# A nanobody against ribosomal protein bL21

The surface covered by this nanobody lies on bL21, a protein of the large ribosomal subunit, here from the Terrabacteria group. It consists of several strands and an adjoining loop, with hydrophobic side chains set among polar and charged ones.

Target sequence: MYAIIATGGKQYKVSEGDVIKVEKLGVEAGSAYTFDQVLVVGGEETKVGDPVVAGATVEASVVEDGKDKKVIVYKYKRKTGYHKKQGHRQPYTKVKIEKINA

Starting nanobody: EVQLVESGGGLVQPGGSLRLSCAASRFISSFEFMYWVRQAPGKGLEWVSEINKKGDTTKYPDSVKGRFTISRDNAKNTLYLQMNSLRPEDTAVYYCAAEKYLDEYDPHTAAFYRGQGTLVTVSS

Structure prediction before any mutation:
């Protein structure tokens, strides 16, 4: 079972046990966090929201709050594999997905 | 900006067939999964089909299994739903939806898109 959540202007596909980086949430490491903007819950059968799946949440725990490494730009480097990190360091929150409530 | 536009809906008698199409403003070859979902009058959204990027894995709920066939033609940039043996309970607005990874090295960064729908009415 997976969910697609929306947070910080971005969307993420997550399953229970995943550790992901999201846009900075402004919460302390070790805190619980609940994502309530669930767009899709997928599994044997799929639920699609309009725009959110009513009553669905994703519970997470905050692992850390940080910034990504600065993206190195070389004159011959193409966007293959690095286009996401172009520019300056970006704030993030690393979370562990504990439970998908559908 | 990704846009999905459904077509092919209409009035059909019970037992009839329709084929729905979904055209995309971006190459559908970039979508990891594509879906058909429907909303019957006064009901929530119901998932009715799913197809993977290659088109070799499809899924259906029991309510439509054996009657509906999802397919994708990446060269024509079009998703299809062939609906056979239609029943009055299949009456709904049918939406095309798609899921894309924004970073090919991190499948957790996703985007989900849904079209505006096409009406299918199954009635005598």
């Amino acid at each position: 079972m997976y969910a697609i959540i929306a947070t910080g202007g971005k969307q993420y596909k997550v399953s229970e046990g995943d550790v992901i980086k999201v846009e900075k949430l402004g919460v302390e490491a070790g805190s619980a966090y609940t994502f309530d903007q669930v767009l899709v819950v997928g599994g044997e059968e799929t639920k699609v929201g309009d725009p959110v799946v009513a009553g669905a949440t994703v519970e997470a725990s905050v692992v850390e709050d940080g910034k990504d490494k600065k993206v190195i730009v070389y004159k011959y480097k193409r966007k293959t594999g690095y286009h996401k990190k172009q520019g300056h360091r970006q704030p993030y929150t690393k979370v562990k997905i504990e439970k998908i409530n559908a | 900006e990704v846009q999905l536009v459904e077509s092919g809906g209409g009035l059909v008698q019970p037992g009839g067939s329709l084929r729905l199409s979904c055209a995309a403003s971006r190459f559908i070859s970039s979508f990891e999964f594509m879906y058909w979902v429907r909303q019957a009058p006064g009901k929530g959204l119901e998932w009715v089909s799913e197809i993977n990027k290659k088109g070799d894995t499809t899924k259906y709920p029991d309510s439509v299994k054996g009657r509906f066939t999802i397919s994708r033609d990446n060269a024509k940039n079009t998703l299809y739903l062939q609906m056979n043996s239609l029943r009055p309970e299949d009456t709904a607005v049918y939406y095309c939806a798609a899921e894309k990874y924004l970073d090919e090295y991190d499948p957790h960064t996703a985007a989900f898109y849904r079209g505006q729908g096409t009406l299918v009415t199954v009635s005598s």

All structures and outcomes here are computed, with each effect judged by comparing predicted interfaces, and nothing is measured. Each mutant is built on the running best and compared with it. Edited residues always belong to the binder, and numbering runs sequentially along each chain, without an antibody scheme.

## The CDR3 loop

Mutant 1. Is glutamate in place of Tyr105 predicted to hurt binding?

Result: No, it is essentially neutral in the prediction, and the start remains the running best. An aromatic ring gives way to an acid, but neither design settles into a reliable position on the target, so their contacts cannot be compared.

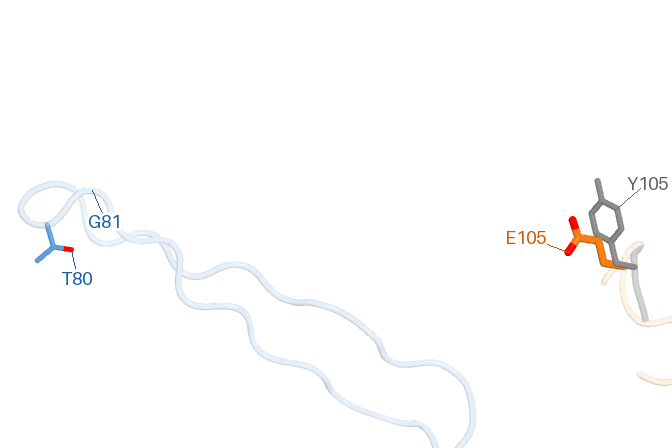
Glutamate (orange) in place of Tyr105 (gray), with target Thr80 and Gly81 (blue). These views use one predicted model apiece and draw its polar contacts as dashes; the description keeps to bonds found in a majority of the models.

Mutant 2. With phenylalanine in place of Tyr101 and glutamate in place of Phe112, is the binder at least as good as the running best?

Result: No, its predicted binding falls short. One edit removes a hydroxyl and the other trades a hydrophobic ring for a charge. Either could be responsible, and the docking is too uncertain to say why.

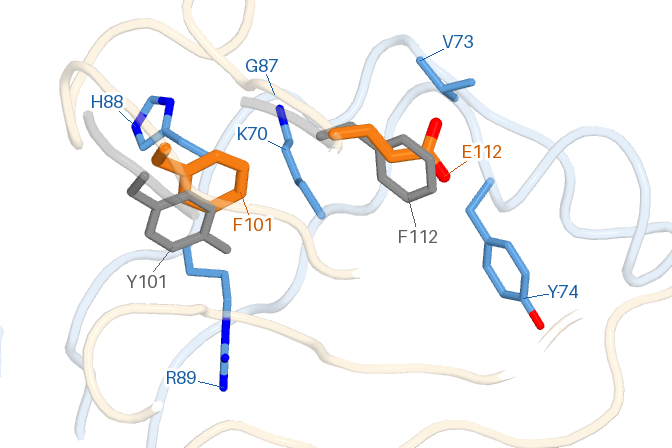
Phenylalanine in place of Tyr101 and glutamate in place of Phe112, with the old binder overlaid on the new pose and target Lys70, Val73, Tyr74, His88 and Arg89 drawn.

Mutant 3. What is the binding consequence of lysine in place of Phe112?

Result: Reduced binding is predicted. Both an acid and a base at 112 have now appeared in poorer designs, which suggests a preference for a hydrophobic side chain, although no dependable contacts show this yet.

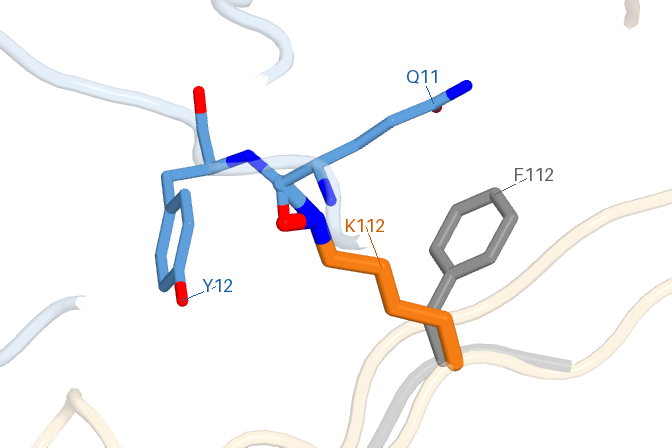
Lysine in place of Phe112, with the old binder overlaid on the new pose and target Gln11 and Tyr12 drawn.

Mutant 4. If we introduce lysine in place of His108, should we expect an improvement?

Result: No, expect a decline. A compact, mostly neutral ring becomes a flexible, positively charged chain. Shape or charge could matter, but the binder's placement remains unresolved.

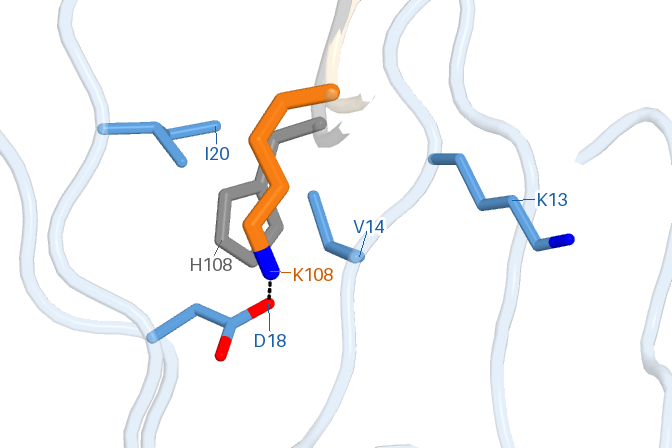
Lysine in place of His108, with target Lys13, Val14, Asp18 and Ile20.

Mutant 5. Consider lysine in place of Asp106 and aspartate in place of His108. Do they raise, lower or preserve binding?

Result: They lower predicted binding. The pair reverses one charge and adds another, and there are no trustworthy contacts to show which change is costly.

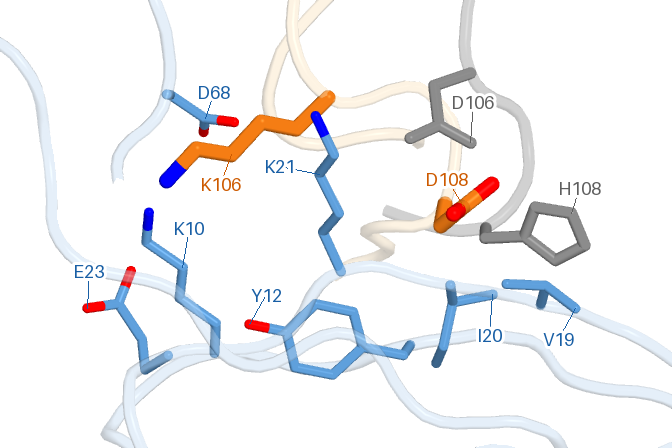
Lysine in place of Asp106 and aspartate in place of His108, with target Lys10, Tyr12, Ile20, Lys21 and Glu23.

Mutant 6. Before tyrosine in place of Pro107 goes on an order sheet, is it expected to hurt binding?

Result: No, the computed effect is about neutral, and the edit is not kept. Replacing proline frees the backbone and adds bulk, yet the binder still finds no clear seat on the target.

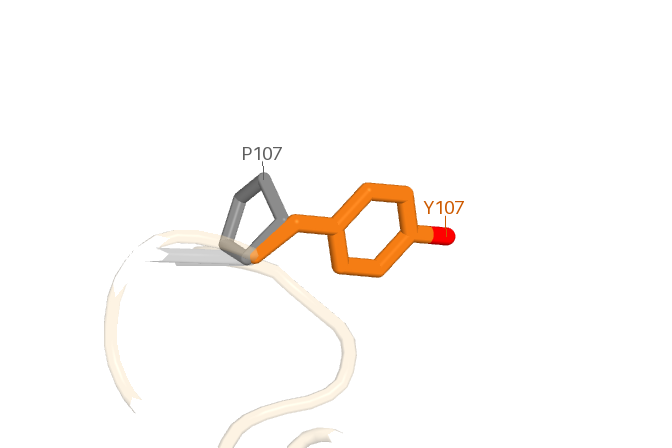
Tyrosine in place of Pro107, with no target residue near enough to draw.

Mutant 7. Does a binder with arginine in place of His108 and tyrosine in place of Phe112 at least match the running best?

Result: No, it is predicted to bind less well. Arginine brings a positive charge to 108, as lysine does, while tyrosine adds a hydroxyl to the ring at 112. Their effects cannot be separated, and the pose stays doubtful.

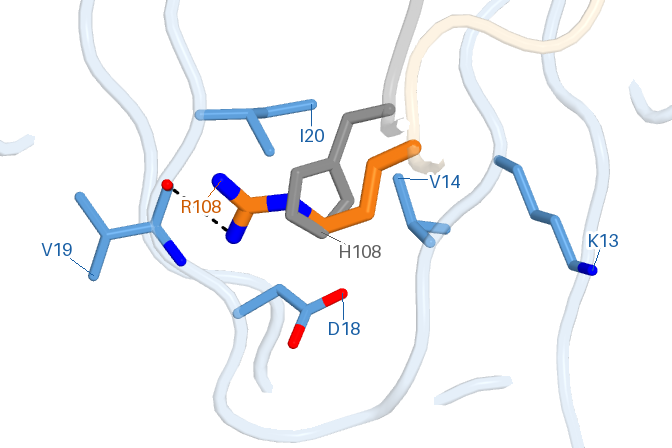
Arginine in place of His108, with target Lys13, Val14, Asp18, Val19 and Ile20.

Mutant 8. How would you summarise the effect of leucine in place of Tyr105?

Result: Predicted binding is essentially unaltered. The docking is still uncertain, but tyrosine, glutamate and leucine fare alike, so position 105 seems to matter little in this background.

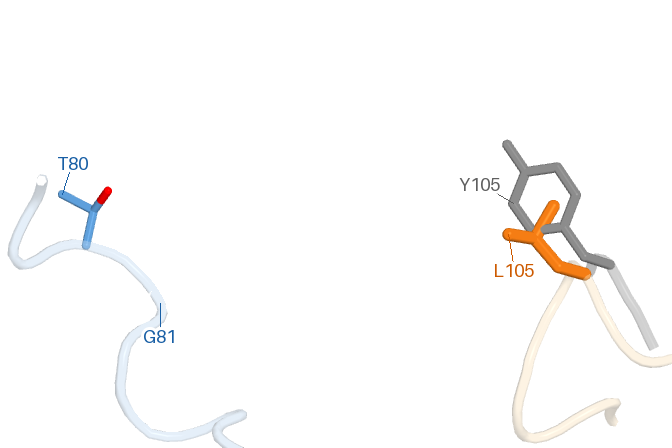
Leucine in place of Tyr105, with target Thr80 and Gly81.

Mutant 9. Should leucine in place of Glu99, together with glutamine in place of Phe112, improve the binder?

Result: No, expect no meaningful change. Since the other mutants lacking Phe112 decline, a gain from leucine may be offsetting a loss from glutamine. No reliable structure supports that inference.

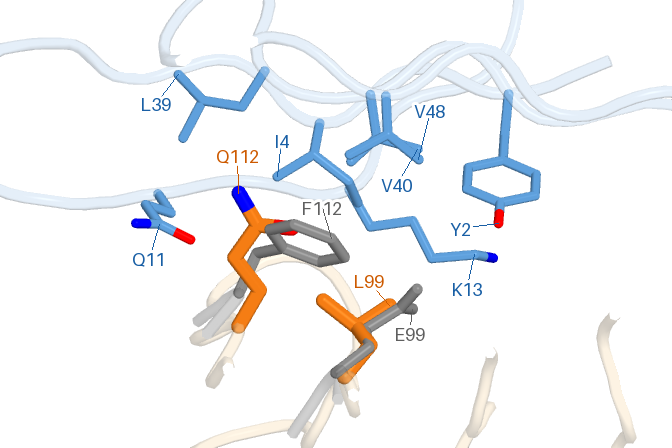
Leucine in place of Glu99 and glutamine in place of Phe112, with target Tyr2, Ile4, Gln11, Lys13, Leu39, Val40 and Val48.

Mutant 10. Does threonine in place of His108 raise, lower or preserve binding?

Result: It lowers modelled binding, again without interpretable contacts. Threonine is uncharged, so added charge cannot explain every decline involving 108. Histidine's particular shape or hydrogen bonding may be what counts.

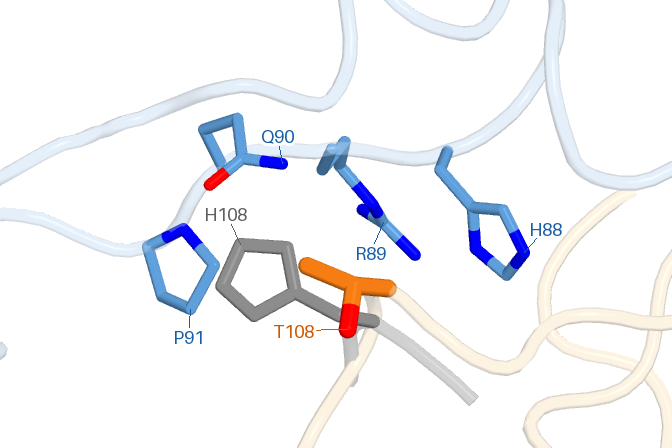
Threonine in place of His108, with the old binder overlaid on the new pose and target His88, Arg89, Gln90 and Pro91 drawn.

## The first residues of CDR3

Mutant 11. Would arginine in place of Glu99 and phenylalanine in place of Tyr101 hurt binding?

Result: No, the pair is predicted to be roughly neutral. Reversing the charge at 99 while removing the hydroxyl at 101 leaves the docking unsettled. The start is still the running best.

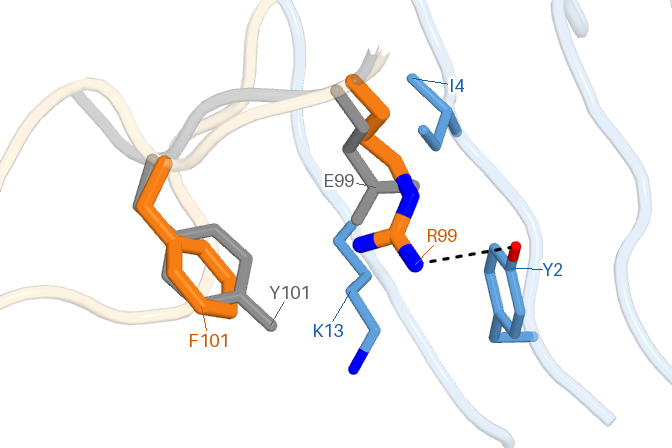
Arginine in place of Glu99 and phenylalanine in place of Tyr101, with target Tyr2, Ile4 and Lys13.

Mutant 12. We need a binder at least as good as the running best. Does phenylalanine in place of Glu99 clear that bar?

Result: Yes, its predicted binding is far better, and it becomes the running best. The binder now takes a well-defined position, with Phe99 against target Ile4 and Lys13. A ring plausibly suits the isoleucine and the hydrocarbon part of the lysine, whereas glutamate would be costly to shield from water there. Leucine and arginine bring no such gain, though each comes with a second edit that clouds the comparison.

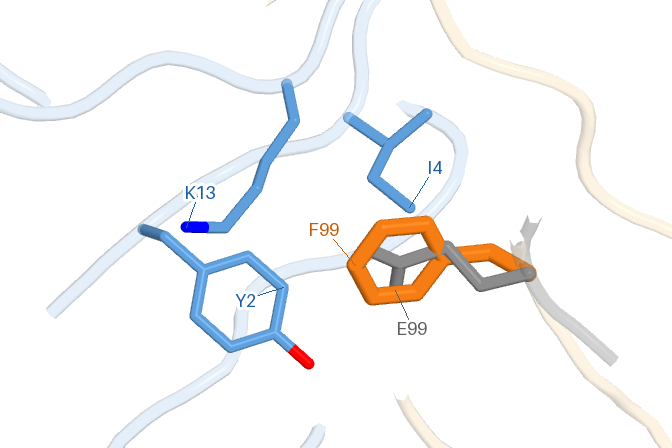
Phenylalanine in place of Glu99, with target Tyr2, Ile4 and Lys13.

## CDR2 and the later part of CDR3

Mutant 13. What follows for binding from serine in place of Glu50 and asparagine in place of Thr109?

Result: Predicted binding is greatly reduced. Glu50, in CDR2, hydrogen bonds to target Thr46, which the shorter serine only grazes. In CDR3, Thr109 brushes target Gln11 and Tyr12, while asparagine brushes only Gln11. The lost hydrogen bond is the likelier cause, but neither edit is tested alone.

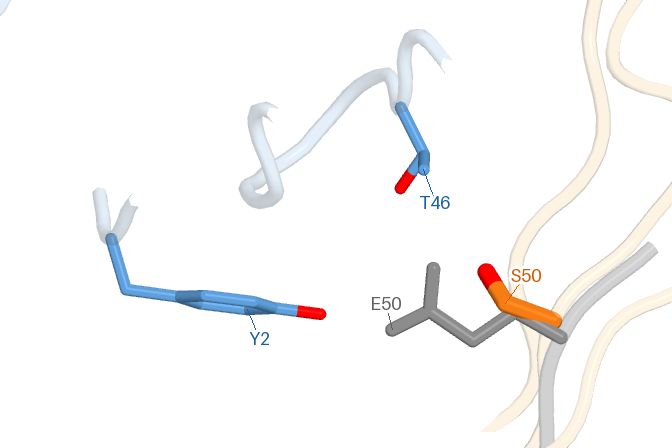
Serine in place of Glu50, with target Tyr2 and Thr46.

Mutant 14. If we introduce valine in place of Glu50 and glutamine in place of Ala110, should the binder improve?

Result: No, expect a steep decline. The binder loses its well-defined position. Valine's side chain cannot replace the hydrogen bond to target Thr46, and a long glutamine might disturb the backbone pairing between Ala110 and target Gln11. Either or both could explain the loss.

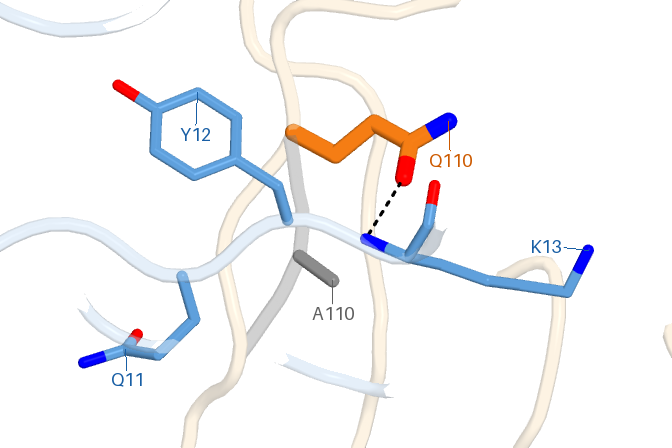
Glutamine in place of Ala110, with target Gln11, Tyr12 and Lys13.

Mutant 15. Consider tyrosine in place of Thr109 and valine in place of Ala110. Is binding raised, lowered or preserved?

Result: Predicted binding is raised, and both edits join Phe99 in the running best. Where threonine only skims target Gln11 and Tyr12, Tyr109 rests against target Lys10. Val110 keeps alanine's backbone hydrogen bond to target Gln11 and adds packing against target Ile4, Gln11, Tyr12 and Lys13. Together they seem to cover this strand well enough to outweigh a lost hydrogen bond between binder Tyr101 and target Lys13.

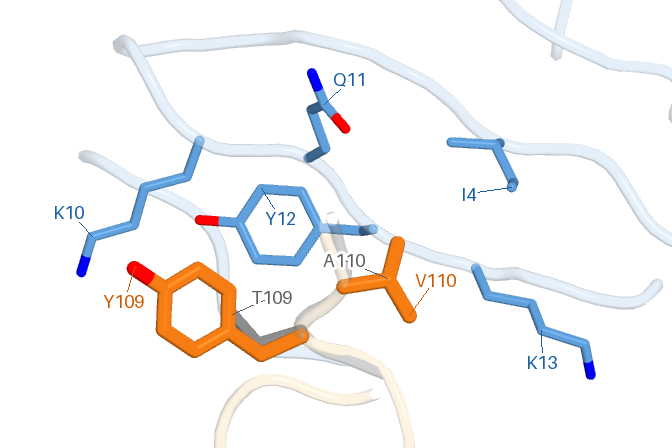
Tyrosine in place of Thr109 and valine in place of Ala110, with target Ile4, Lys10, Gln11, Tyr12 and Lys13.

## CDR1 and the base of CDR3

Mutant 16. Do isoleucine in place of Phe33 and tyrosine in place of Phe99 hurt binding?

Result: No, they are predicted to help, and both are carried forward. Position 33, in CDR1, makes no consistent target contact before or after. In the preceding design Phe99 lies against target Tyr2, Ile4 and Lys13, and Tyr99 keeps the latter two. These contacts do not explain the gain, and neither edit can take sole credit.

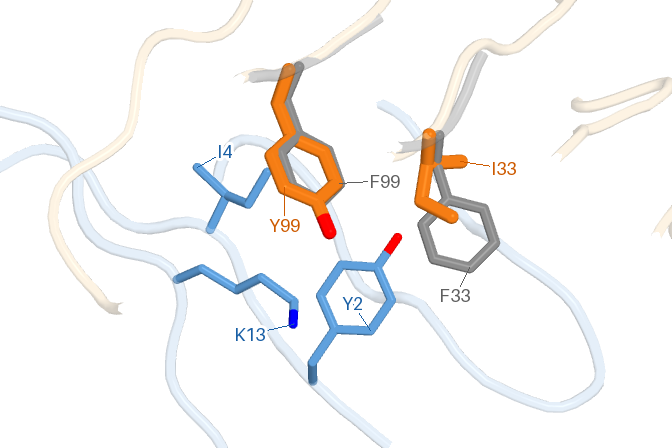
Isoleucine in place of Phe33 and tyrosine in place of Phe99, with target Tyr2, Ile4 and Lys13.

## The whole interface

Mutant 16 is the best of the series, with a confidently modelled interface and far better predicted binding than the start. It differs from the start by carrying Ile33, Tyr99, Tyr109 and Val110.

Final sequence: EVQLVESGGGLVQPGGSLRLSCAASRFISSFEIMYWVRQAPGKGLEWVSEINKKGDTTKYPDSVKGRFTISRDNAKNTLYLQMNSLRPEDTAVYYCAAYKYLDEYDPHYVAFYRGQGTLVTVSS

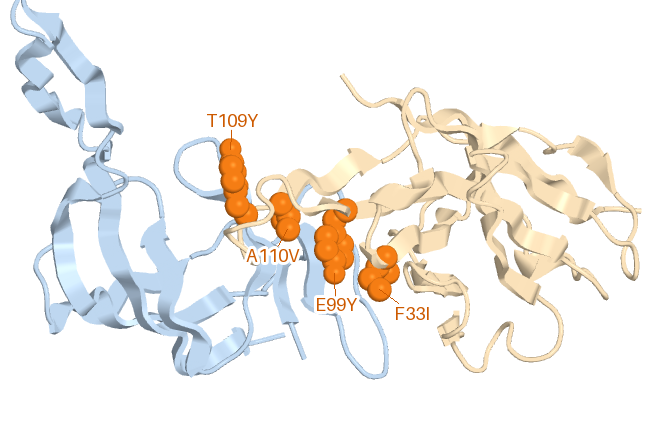
The final complex, with the target in pale blue, the binder in pale orange and side chains that differ from the start as orange spheres.

Along the target's strands, the predictions favor a CDR3 that combines hydrophobic packing with backbone pairing. The clearest preference is for an aromatic ring at binder position 99, against target Ile4 and Lys13. Tyr109 and Val110 are favored as a pair, covering target Lys10 through Lys13. Binder His108 hydrogen bonds to the backbone of target Lys13 and sits against target Asp18 and Ile20. Binder Phe112 occupies a hydrophobic patch formed by target Ile4, Leu39, Val40 and Val48. These contacts may explain the earlier declines at 108 and 112.

Around the target's loop, the predictions favor keeping binder Glu50 for its hydrogen bond to target Thr46. Several binder residues, never varied here, surround it. Tyr35 hydrogen bonds to target Tyr2, Lys59 reaches the backbone of target Gly43, and Arg114 forms a salt bridge with target Asp50. Framework residues Val37, Leu45 and Trp47 supply packing against the loop.

The predictions argue against glutamate at 99, a charged side chain at 112 and replacement of His108. They also disfavor a short side chain at 50, although that evidence comes only from paired edits.